# A nanobody at the surface of an ester cyclase

The nanobody covers a largely nonpolar surface of an ester cyclase from Actinomycetes. A leucine-rich helix and a strand with accessible backbone form part of this site, alongside one loop bearing aromatic side chains and another made of small residues.

Target sequence: MHADFRNHTASPGQSPGRDGVRVATEALHAAFSDFQVELLHCIGADDVVSTHKVFRGRHTGEWFGVPASGRPVEFAIMDITRYRDGLMVEHWAVADALTLLHQTGALG

Starting nanobody: QVQLQESGGGLVQPGGSLRLSCIASGRTLGIELIGWFRQVPGKERTFVSGIETGGDKTYYVNSVKGRFTISRDRAKNTVYLQMNSLKPEDTAVYYCAALDSYNLSFYWGQGTQVTVSS

Predicted complex (target, then binder):
């Protein structure tokens, strides 16, 4: 990851830099066990790669204030990443967060 | 980044009513649900009620159905929780929360205390 890396869709209170990605990754693995990623589409043009992925796991830890449910989860993420010198320099993401929230059972 | 400001908490007797308000400001693009969680000291935060930003579908935990009503005023970017027939077990800090699709997380308000006691 480039030293000048910026995540334009960083979580509340997270640094947009590469330290923020480390913290976010640690939080994700703390919230979900048996975590697996299926890549559905990957499209590149110039210095940009866009991906469409499905994330799967089990909600075994706290997810940003939502207590663990023990339930299986499956949700999509799409992102765009810009590269420079073979390193990630910018990132944007959108995820199916409402579907994930339903799967945790928090909404009943 | 969205900012949430709650108001309307207080002390009320059993059977009484309160109306909570949550004003959202800043970036609201990507916010899919705004709602309320509550927390009793020493326990985990739990969902109370929520409303989807697209289509206004509402959700309630079973213990508050028929007593609490969530609504919103889109022009004011405000979500309301009308709490009727309050019980001592409703005593908690109530947090407004907004679900963000851009980072799979909740934004949280500061919390407002609701106390139901004789």
């Amino acid at each position: 990851m480039h030293a000048d890396f910026r995540n334009h869709t960083a979580s509340p209170g997270q640094s947009p830099g590469r330290d923020g990605v480390r913290v976010a990754t640690e939080a994700l693995h703390a919230a979900f066990s048996d975590f697996q990623v299926e890549l559905l589409h990957c499209i590149g043009a110039d210095d940009v790669v866009s991906t469409h992925k499905v994330f799967r796991g089990r909600h075994t830890g706290e997810w940003f204030g939502v207590p663990a449910s023990g339930r299986p989860v499956e949700f999509a993420i799409m992102d765009i990443t810009r590269y420079r010198d073979g390193l990630m320099v910018e990132h944007w993401a959108v995820a199916d967060a409402l579907t994930l929230l339903h799967q945790t059972g928090a909404l009943g | 980044q969205v900012q949430l400001q709650e108001s309307g908490g207080g002390l009320v007797q059993p059977g009484g009513s309160l109306r909570l308000s949550c004003i959202a400001s800043g970036r609201t693009l990507g916010i899919e649900l705004i709602g309320w969680f509550r927390q009793v000291p020493g326990k985990e935060r739990t969902f109370v009620s929520g409303i989807e930003t697209g289509g206004d579908k509402t959700y309630y935990v079973n213990s508050v159905k028929g007593r609490f009503t969530i609504s919103r005023d889109r022009a004011k970017n405000t979500v309301y929780l009308q709490m009727n027939s309050l019980k001592p077990e409703d005593t908690a800090v109530y947090y407004c929360a907004a679900l963000d699709s851009y980072n799979l997380s909740f934004y949280w308000g500061q919390g407002t205390q609701v106390t139901v006691s004789s």

Numbering is sequential along each chain and follows no antibody scheme. Binding has not been measured: all structures and outcomes here are computed predictions. Each variant is made from, and compared with, the working design, meaning the best so far. Substitutions carry forward only when a variant improves on it.

## 1. Position 104

Leu104→Phe, in CDR3, is predicted to be damaging. The ring keeps leucine's contacts with target Trp63, Phe75 and Ala95, and the backbone hydrogen bond to Trp63 survives, but target Leu100 replaces Ala97 as a partner. Nearby, binder Leu99 loses target Trp63 and binder Asn103 loses target Ser11. Fitting the larger side chain may unsettle the rest of this loop.

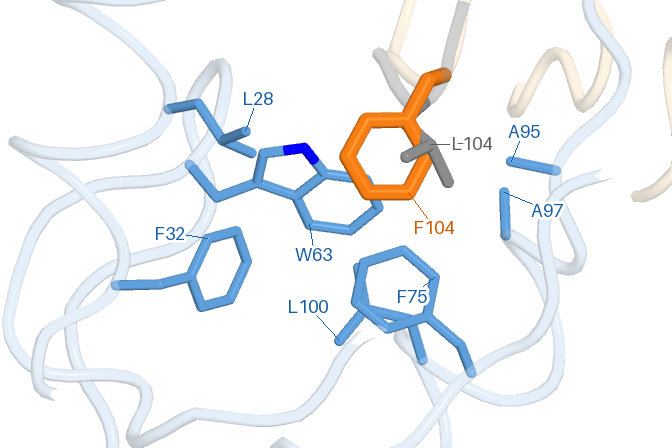
Leu104→Phe, with the old side chain gray, the new one orange, and target residues including Trp63, Phe75 and Leu100 blue. These views use one predicted model apiece and draw its polar contacts as dashes; the text follows the consensus of the predictions, so the two can differ.

## 2. Positions 101, 105 and 106

Ser101→Tyr, Ser105→Tyr and Phe106→Ile give a much poorer predicted binder. In the working design, Ser101 pairs backbone to backbone with target Ala95, Ser105 rests on target Phe64, and Phe106 covers target Val66 and Leu101. The variant cannot be placed reliably, so crowding by the two tyrosines is only a possibility.

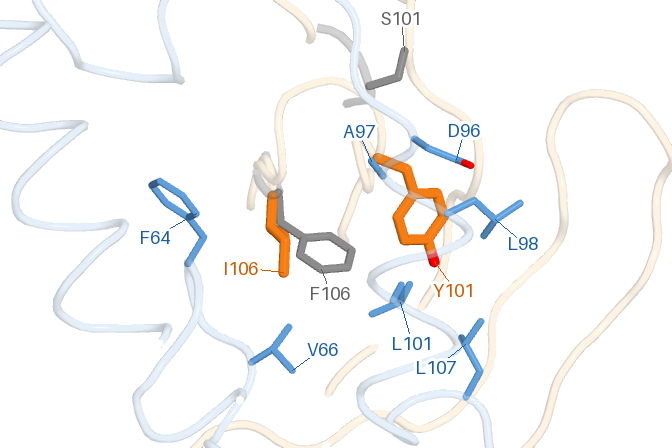
Ser101→Tyr and Phe106→Ile, laid onto the earlier pose, with target Val66, Ala97 and Leu101.

## 3. Positions 59, 104 and 106

Together, Tyr59→His, Leu104→Thr and Phe106→Tyr are predicted to be severely damaging. Tyr59, in CDR2, originally hydrogen-bonds to target His102, while the other two residues lie against nonpolar side chains. No dependable arrangement emerges for the variant. Bringing hydroxyl groups into those oily contacts could be costly.

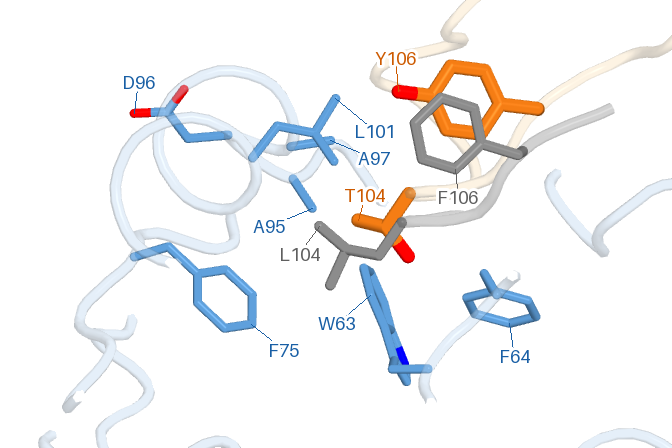
Leu104→Thr and Phe106→Tyr with target Trp63, Phe75 and Leu101.

## 4. Positions 59, 101 and 107

With Tyr59→Thr, Ser101→Met and Tyr107→Ile, the nanobody is a far poorer predicted binder. Met101 keeps its backbone pairing and reaches target Val94, and Ile107 still meets target Pro12. Thr59 lacks the hydrogen bond to target His102, which binder Glu52 takes up. Binder Glu32 loses its bond to the backbone of target Leu98, and binder Leu99 leaves target Trp63. The gains apparently fail to offset these scattered losses.

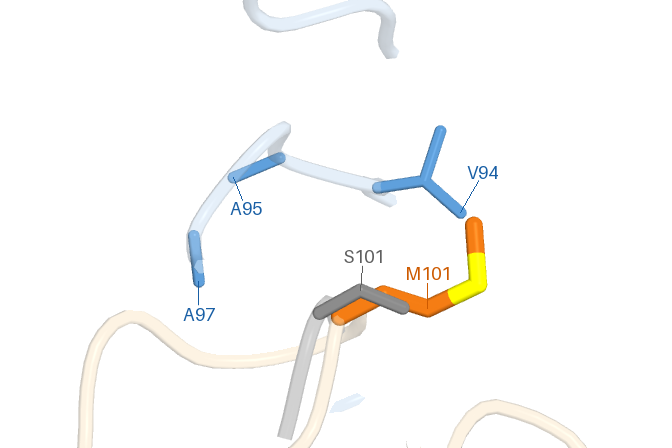
Ser101→Met beside target Val94, Ala95 and Ala97.

## 5. Positions 101, 103 and 105

The combination of Ser101→Tyr, Asn103→Thr and Ser105→Phe is predicted to be highly damaging. The nanobody settles differently: Tyr101 abandons target Ala95 for His29 and Phe35, Phe105 moves to target Met1, Met88 and His91, and Thr103 only grazes target Thr25. The shift suggests that the original site accommodates this bulkier loop badly.

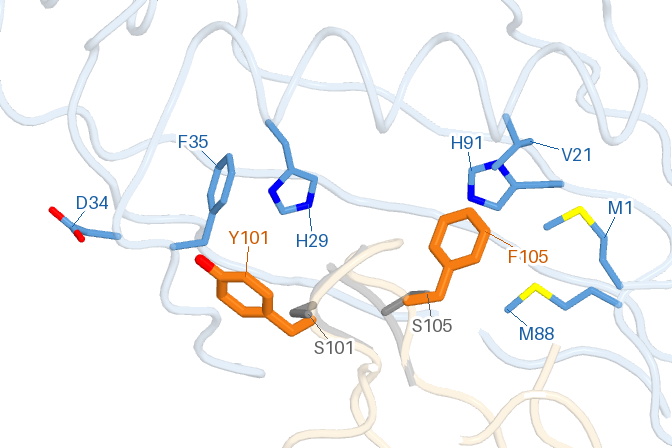
Ser105→Phe and Ser101→Tyr, with the old binder laid onto the new pose, near target His29, Phe35, Met88 and His91.

## 6. Positions 33, 103 and 104

Leu33→Phe, Asn103→Lys and Leu104→Phe make a better predicted binder, and all three enter the working design. In CDR1, Phe33 keeps leucine's contacts with target Leu98, Leu101 and Leu107. Where asparagine lay against target Ala10 and Ser11, Lys103 forms hydrogen bonds involving backbone atoms with both, and leans on target Thr9. Phe104 now reaches target Phe32 as well as Trp63, Phe75, Ala95 and Leu100, although its backbone hydrogen bond is lost. Since Leu104→Phe alone is unfavorable, its value seems to depend on the accompanying changes.

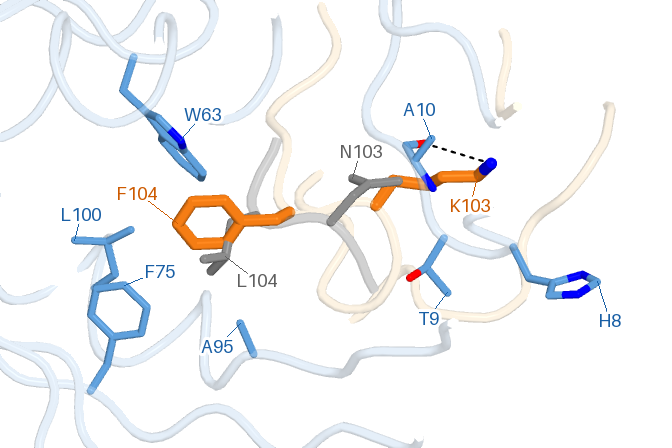
Leu104→Phe and Asn103→Lys with target Thr9, Ala10, Trp63 and Phe75.

## 7. Position 56

Asp56→Gly is predicted to be tolerated, with essentially no change, and is not adopted. Neither residue at this CDR2 position makes a persistent contact with the target.

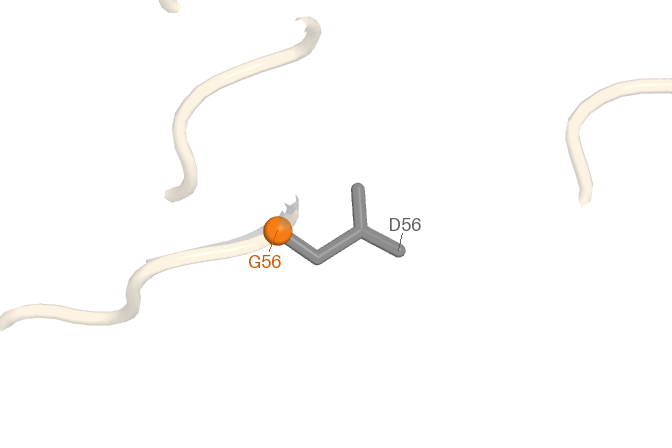
Asp56→Gly, with no target residue near enough to draw.

## 8. Positions 33, 99 and 105

Introducing Phe33→Leu, Leu99→Phe and Ser105→Tyr yields a much poorer predicted binder. Leu99 normally nestles among target Trp63, Ala97, Leu98 and Leu101, and Ser105 against target Pro12 and Phe64. Rings may be too large for these spaces, though the variant's placement is too uncertain to tell.

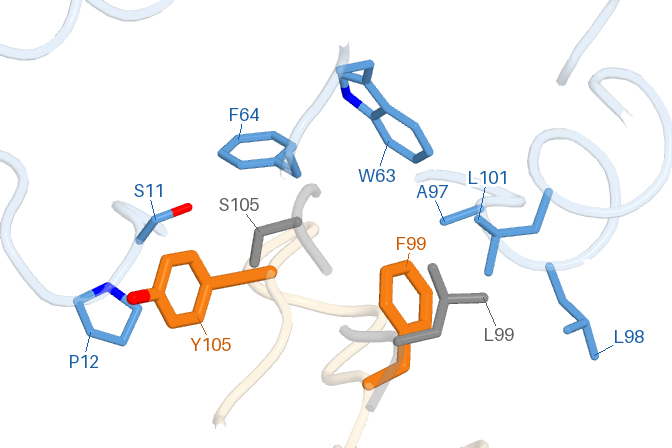
Leu99→Phe and Ser105→Tyr with target Pro12, Trp63, Phe64 and Leu98.

## 9. Positions 29, 103 and 104

Leu29→Phe, Lys103→Asn and Phe104→Leu are jointly predicted to be damaging. Binder position 29 has no lasting target contact either way, and Asn103 retains hydrogen bonds with target Ala10 and Ser11. Leu104 recovers the backbone bond to target Trp63 but gives up packing against that ring and target Phe32 and Leu100. This suggests that the aromatic side chain is useful once binder Phe33 is present.

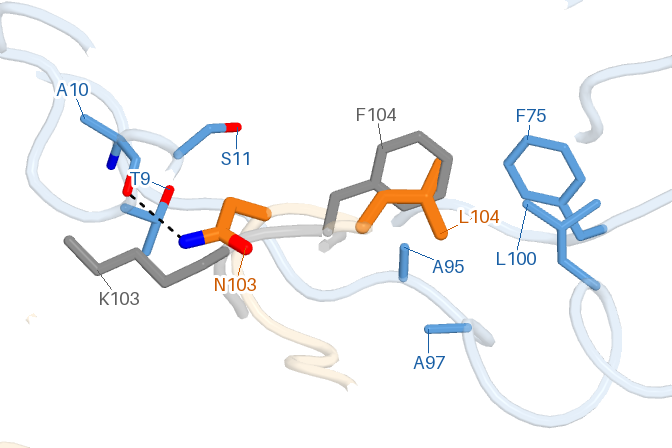
Phe104→Leu and Lys103→Asn with target Ala10, Ser11, Phe75 and Leu100.

## 10. Positions 99, 104 and 105

The variant carrying Leu99→Met, Phe104→Ile and Ser105→Leu is a far poorer predicted binder. The replaced residues all touch target Trp63 or Phe64, and their successors cannot be located with confidence. All three new side chains are nonpolar, so hydrophobicity without the matching shape appears insufficient.

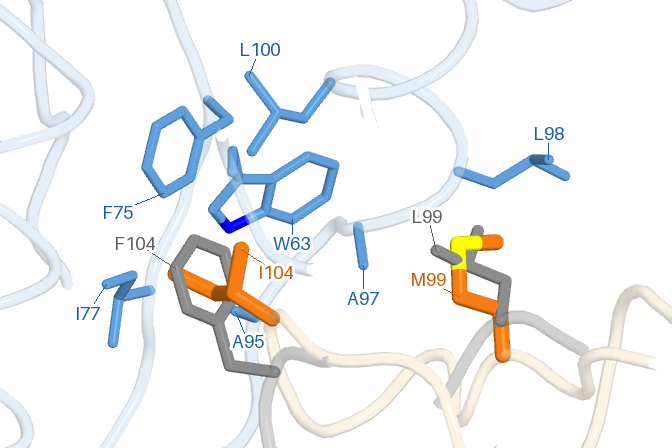
Phe104→Ile and Leu99→Met with target Trp63, Phe75 and Ala97.

## 11. Positions 32, 99 and 101

Glu32→Gln, Leu99→Tyr and Ser101→Ile are predicted to be strongly damaging. Glutamine removes a negative charge close to target Asp96, which should ease repulsion, yet no trustworthy complex results. Added bulk beside target Ala95 and Ala97 may overwhelm any such benefit.

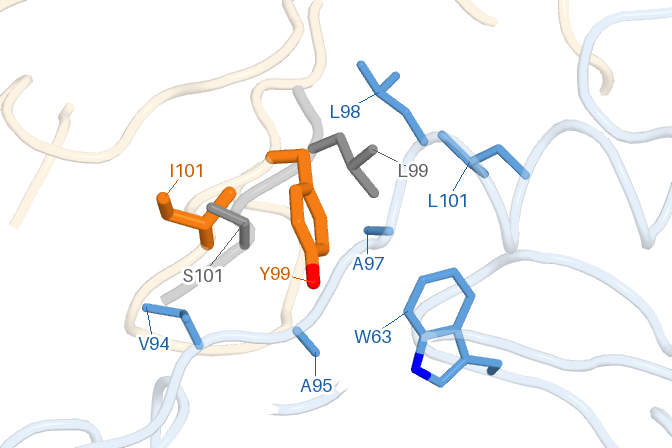
Leu99→Tyr and Ser101→Ile with target Trp63, Ala95 and Ala97.

## 12. Position 106

Phe106→Leu is predicted to be advantageous and joins the working design. Phenylalanine lies against target Val66 and Leu101, whereas leucine only brushes these and target Trp63 and Phe64. Binder Trp108 also loses contact with target Gly65. The contacts do not explain the gain, though a smaller side chain might let CDR3 settle more easily.

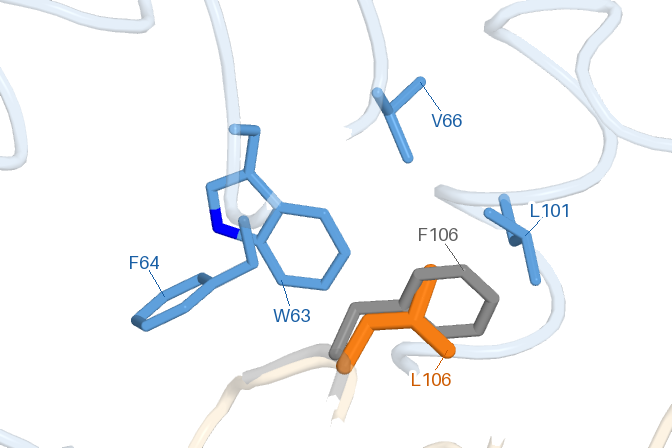
Phe106→Leu among target Trp63, Phe64, Val66 and Leu101.

## 13. Positions 33, 104 and 106

Combining Phe33→Leu, Phe104→Trp and Leu106→Asn produces a much poorer predicted binder, with no well-defined placement. Tryptophan may overfill the pocket lined by target Phe32, Trp63 and Phe75, while asparagine would bring a polar amide to the nonpolar patch at target Val66.

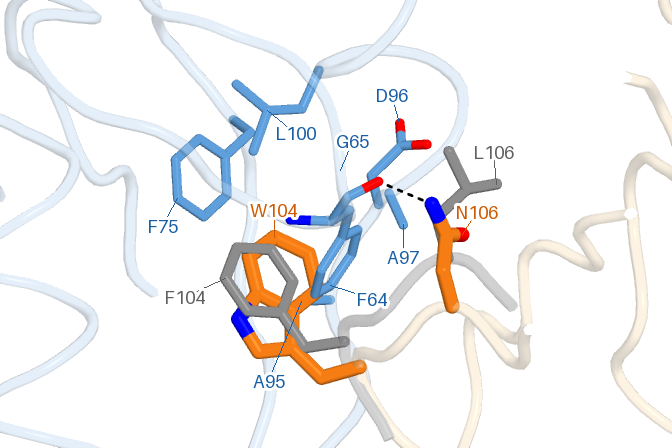
Phe104→Trp and Leu106→Asn with target Phe64, Phe75 and Leu100.

## 14. Positions 99, 100 and 105

As a set, Leu99→Tyr, Asp100→Met and Ser105→Gln are predicted to be severely damaging. Binder Asp100 only skims target Ala97, but the other substitutions enlarge residues seated against target Trp63 and Phe64. Crowding is again plausible, although the new contacts cannot be established.

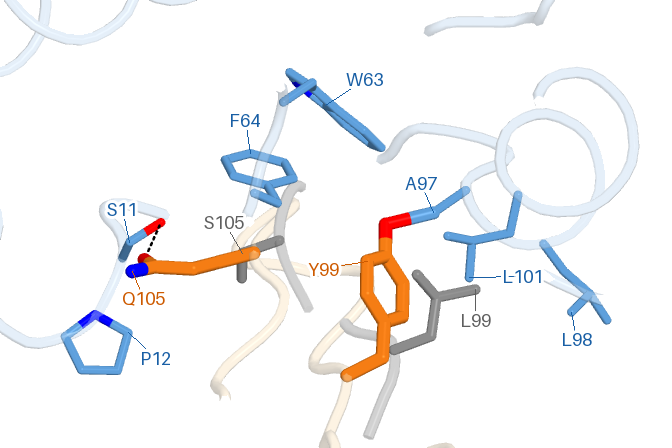
Leu99→Tyr and Ser105→Gln with target Pro12, Trp63 and Phe64.

## 15. Positions 33, 101 and 103

Phe33→Asp, Ser101→Tyr and Lys103→Tyr leave a far poorer predicted binder whose orientation is unresolved. Aspartate would place a charge against target Leu98 and Leu107. The tyrosines could also disturb the hydrogen bonds with target Ala95, Ala10 and Ser11.

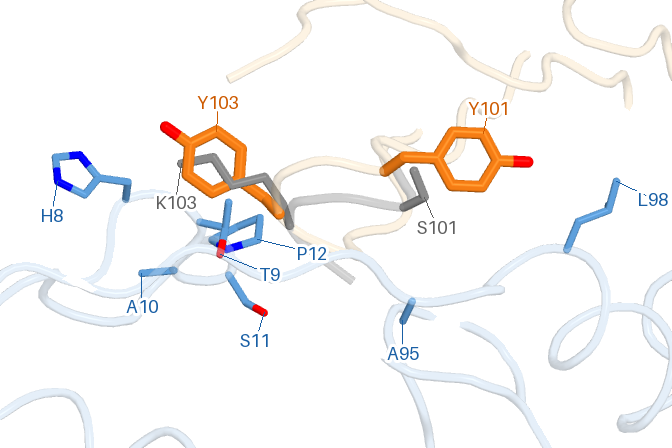
Lys103→Tyr and Ser101→Tyr, laid onto the earlier pose, with target Thr9, Ala10, Ser11 and Ala95.

## 16. Positions 32, 105 and 107

The substitutions Glu32→Ile, Ser105→Trp and Tyr107→Leu are predicted to be highly damaging. Isoleucine cannot reproduce the side-chain hydrogen bond from Glu32 to the backbone of target Leu98, and the other two changes alter residues resting on target Pro12. Tryptophan's size is a likely difficulty, but there is no reliable structure to confirm it.

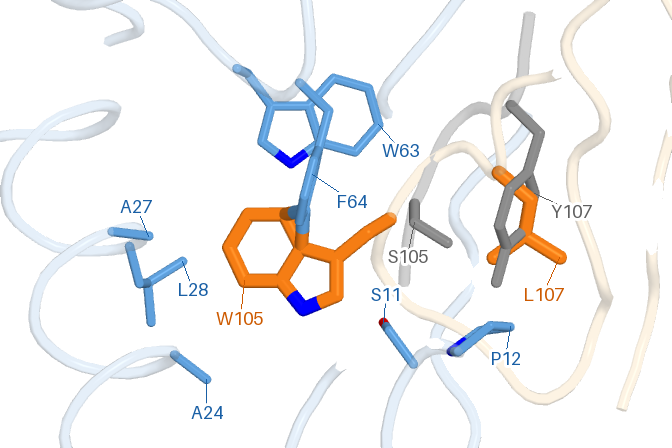
Ser105→Trp and Tyr107→Leu with target Pro12, Trp63 and Phe64.

## 17. Positions 55, 56 and 105

Gly55→Ser, Asp56→Gly and Ser105→Ala are predicted to be advantageous, and all are kept. The two CDR2 positions make no stable target contact before or after. Ala105, like serine, sits against target Pro12 and Phe64, and its methyl group may suit them better. Asp56→Gly alone is neutral in variant 7, but the contributions here cannot be separated.

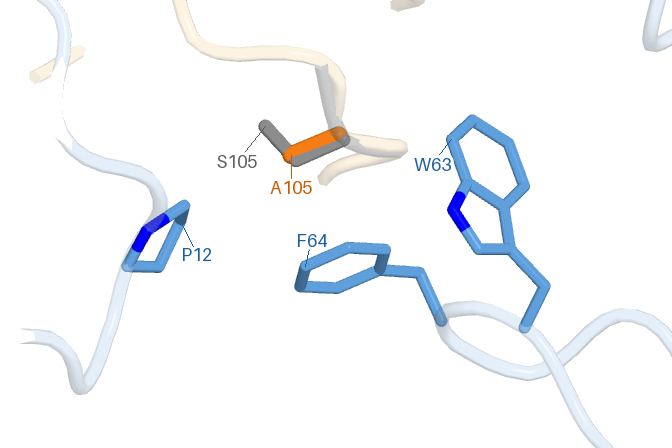
Ser105→Ala beside target Pro12, Trp63 and Phe64.

## The resulting design

Variant 17 is the best overall, a far better predicted binder than the starting nanobody, with a confidently modelled interface. It carries Leu33→Phe, Gly55→Ser, Asp56→Gly, Asn103→Lys, Leu104→Phe, Ser105→Ala and Phe106→Leu.

Final sequence: QVQLQESGGGLVQPGGSLRLSCIASGRTLGIEFIGWFRQVPGKERTFVSGIETGSGKTYYVNSVKGRFTISRDRAKNTVYLQMNSLKPEDTAVYYCAALDSYKFALYWGQGTQVTVSS

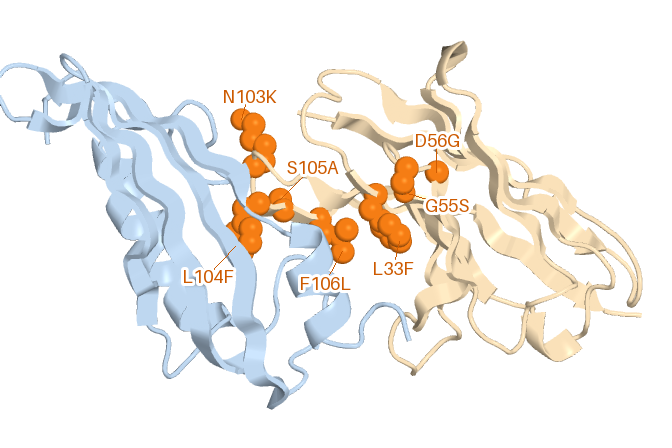
The final complex, with the target pale blue, the binder pale orange, and side chains that differ from the start as orange spheres.

## What this surface asks of a binder

The predictions favor a closely fitted, mostly nonpolar CDR3. Binder Leu99 bridges target Trp63 and the helix, while Phe104 occupies the aromatic pocket, favored in the company of Lys103 and of Phe33, which covers the target's leucines. Hydrogen bonds complete the fit, from binder Ser101 to target Ala95 and from Lys103 to target Ala10 and Ser11. A small residue such as alanine is favored at binder position 105, and leucine is preferred to phenylalanine at 106.

The predictions argue against replacing binder Leu99, enlarging positions 101 or 105, and putting polar or charged groups at 33, 104 or 106. Each of these changes appears only alongside other substitutions, so they are patterns to avoid rather than isolated effects.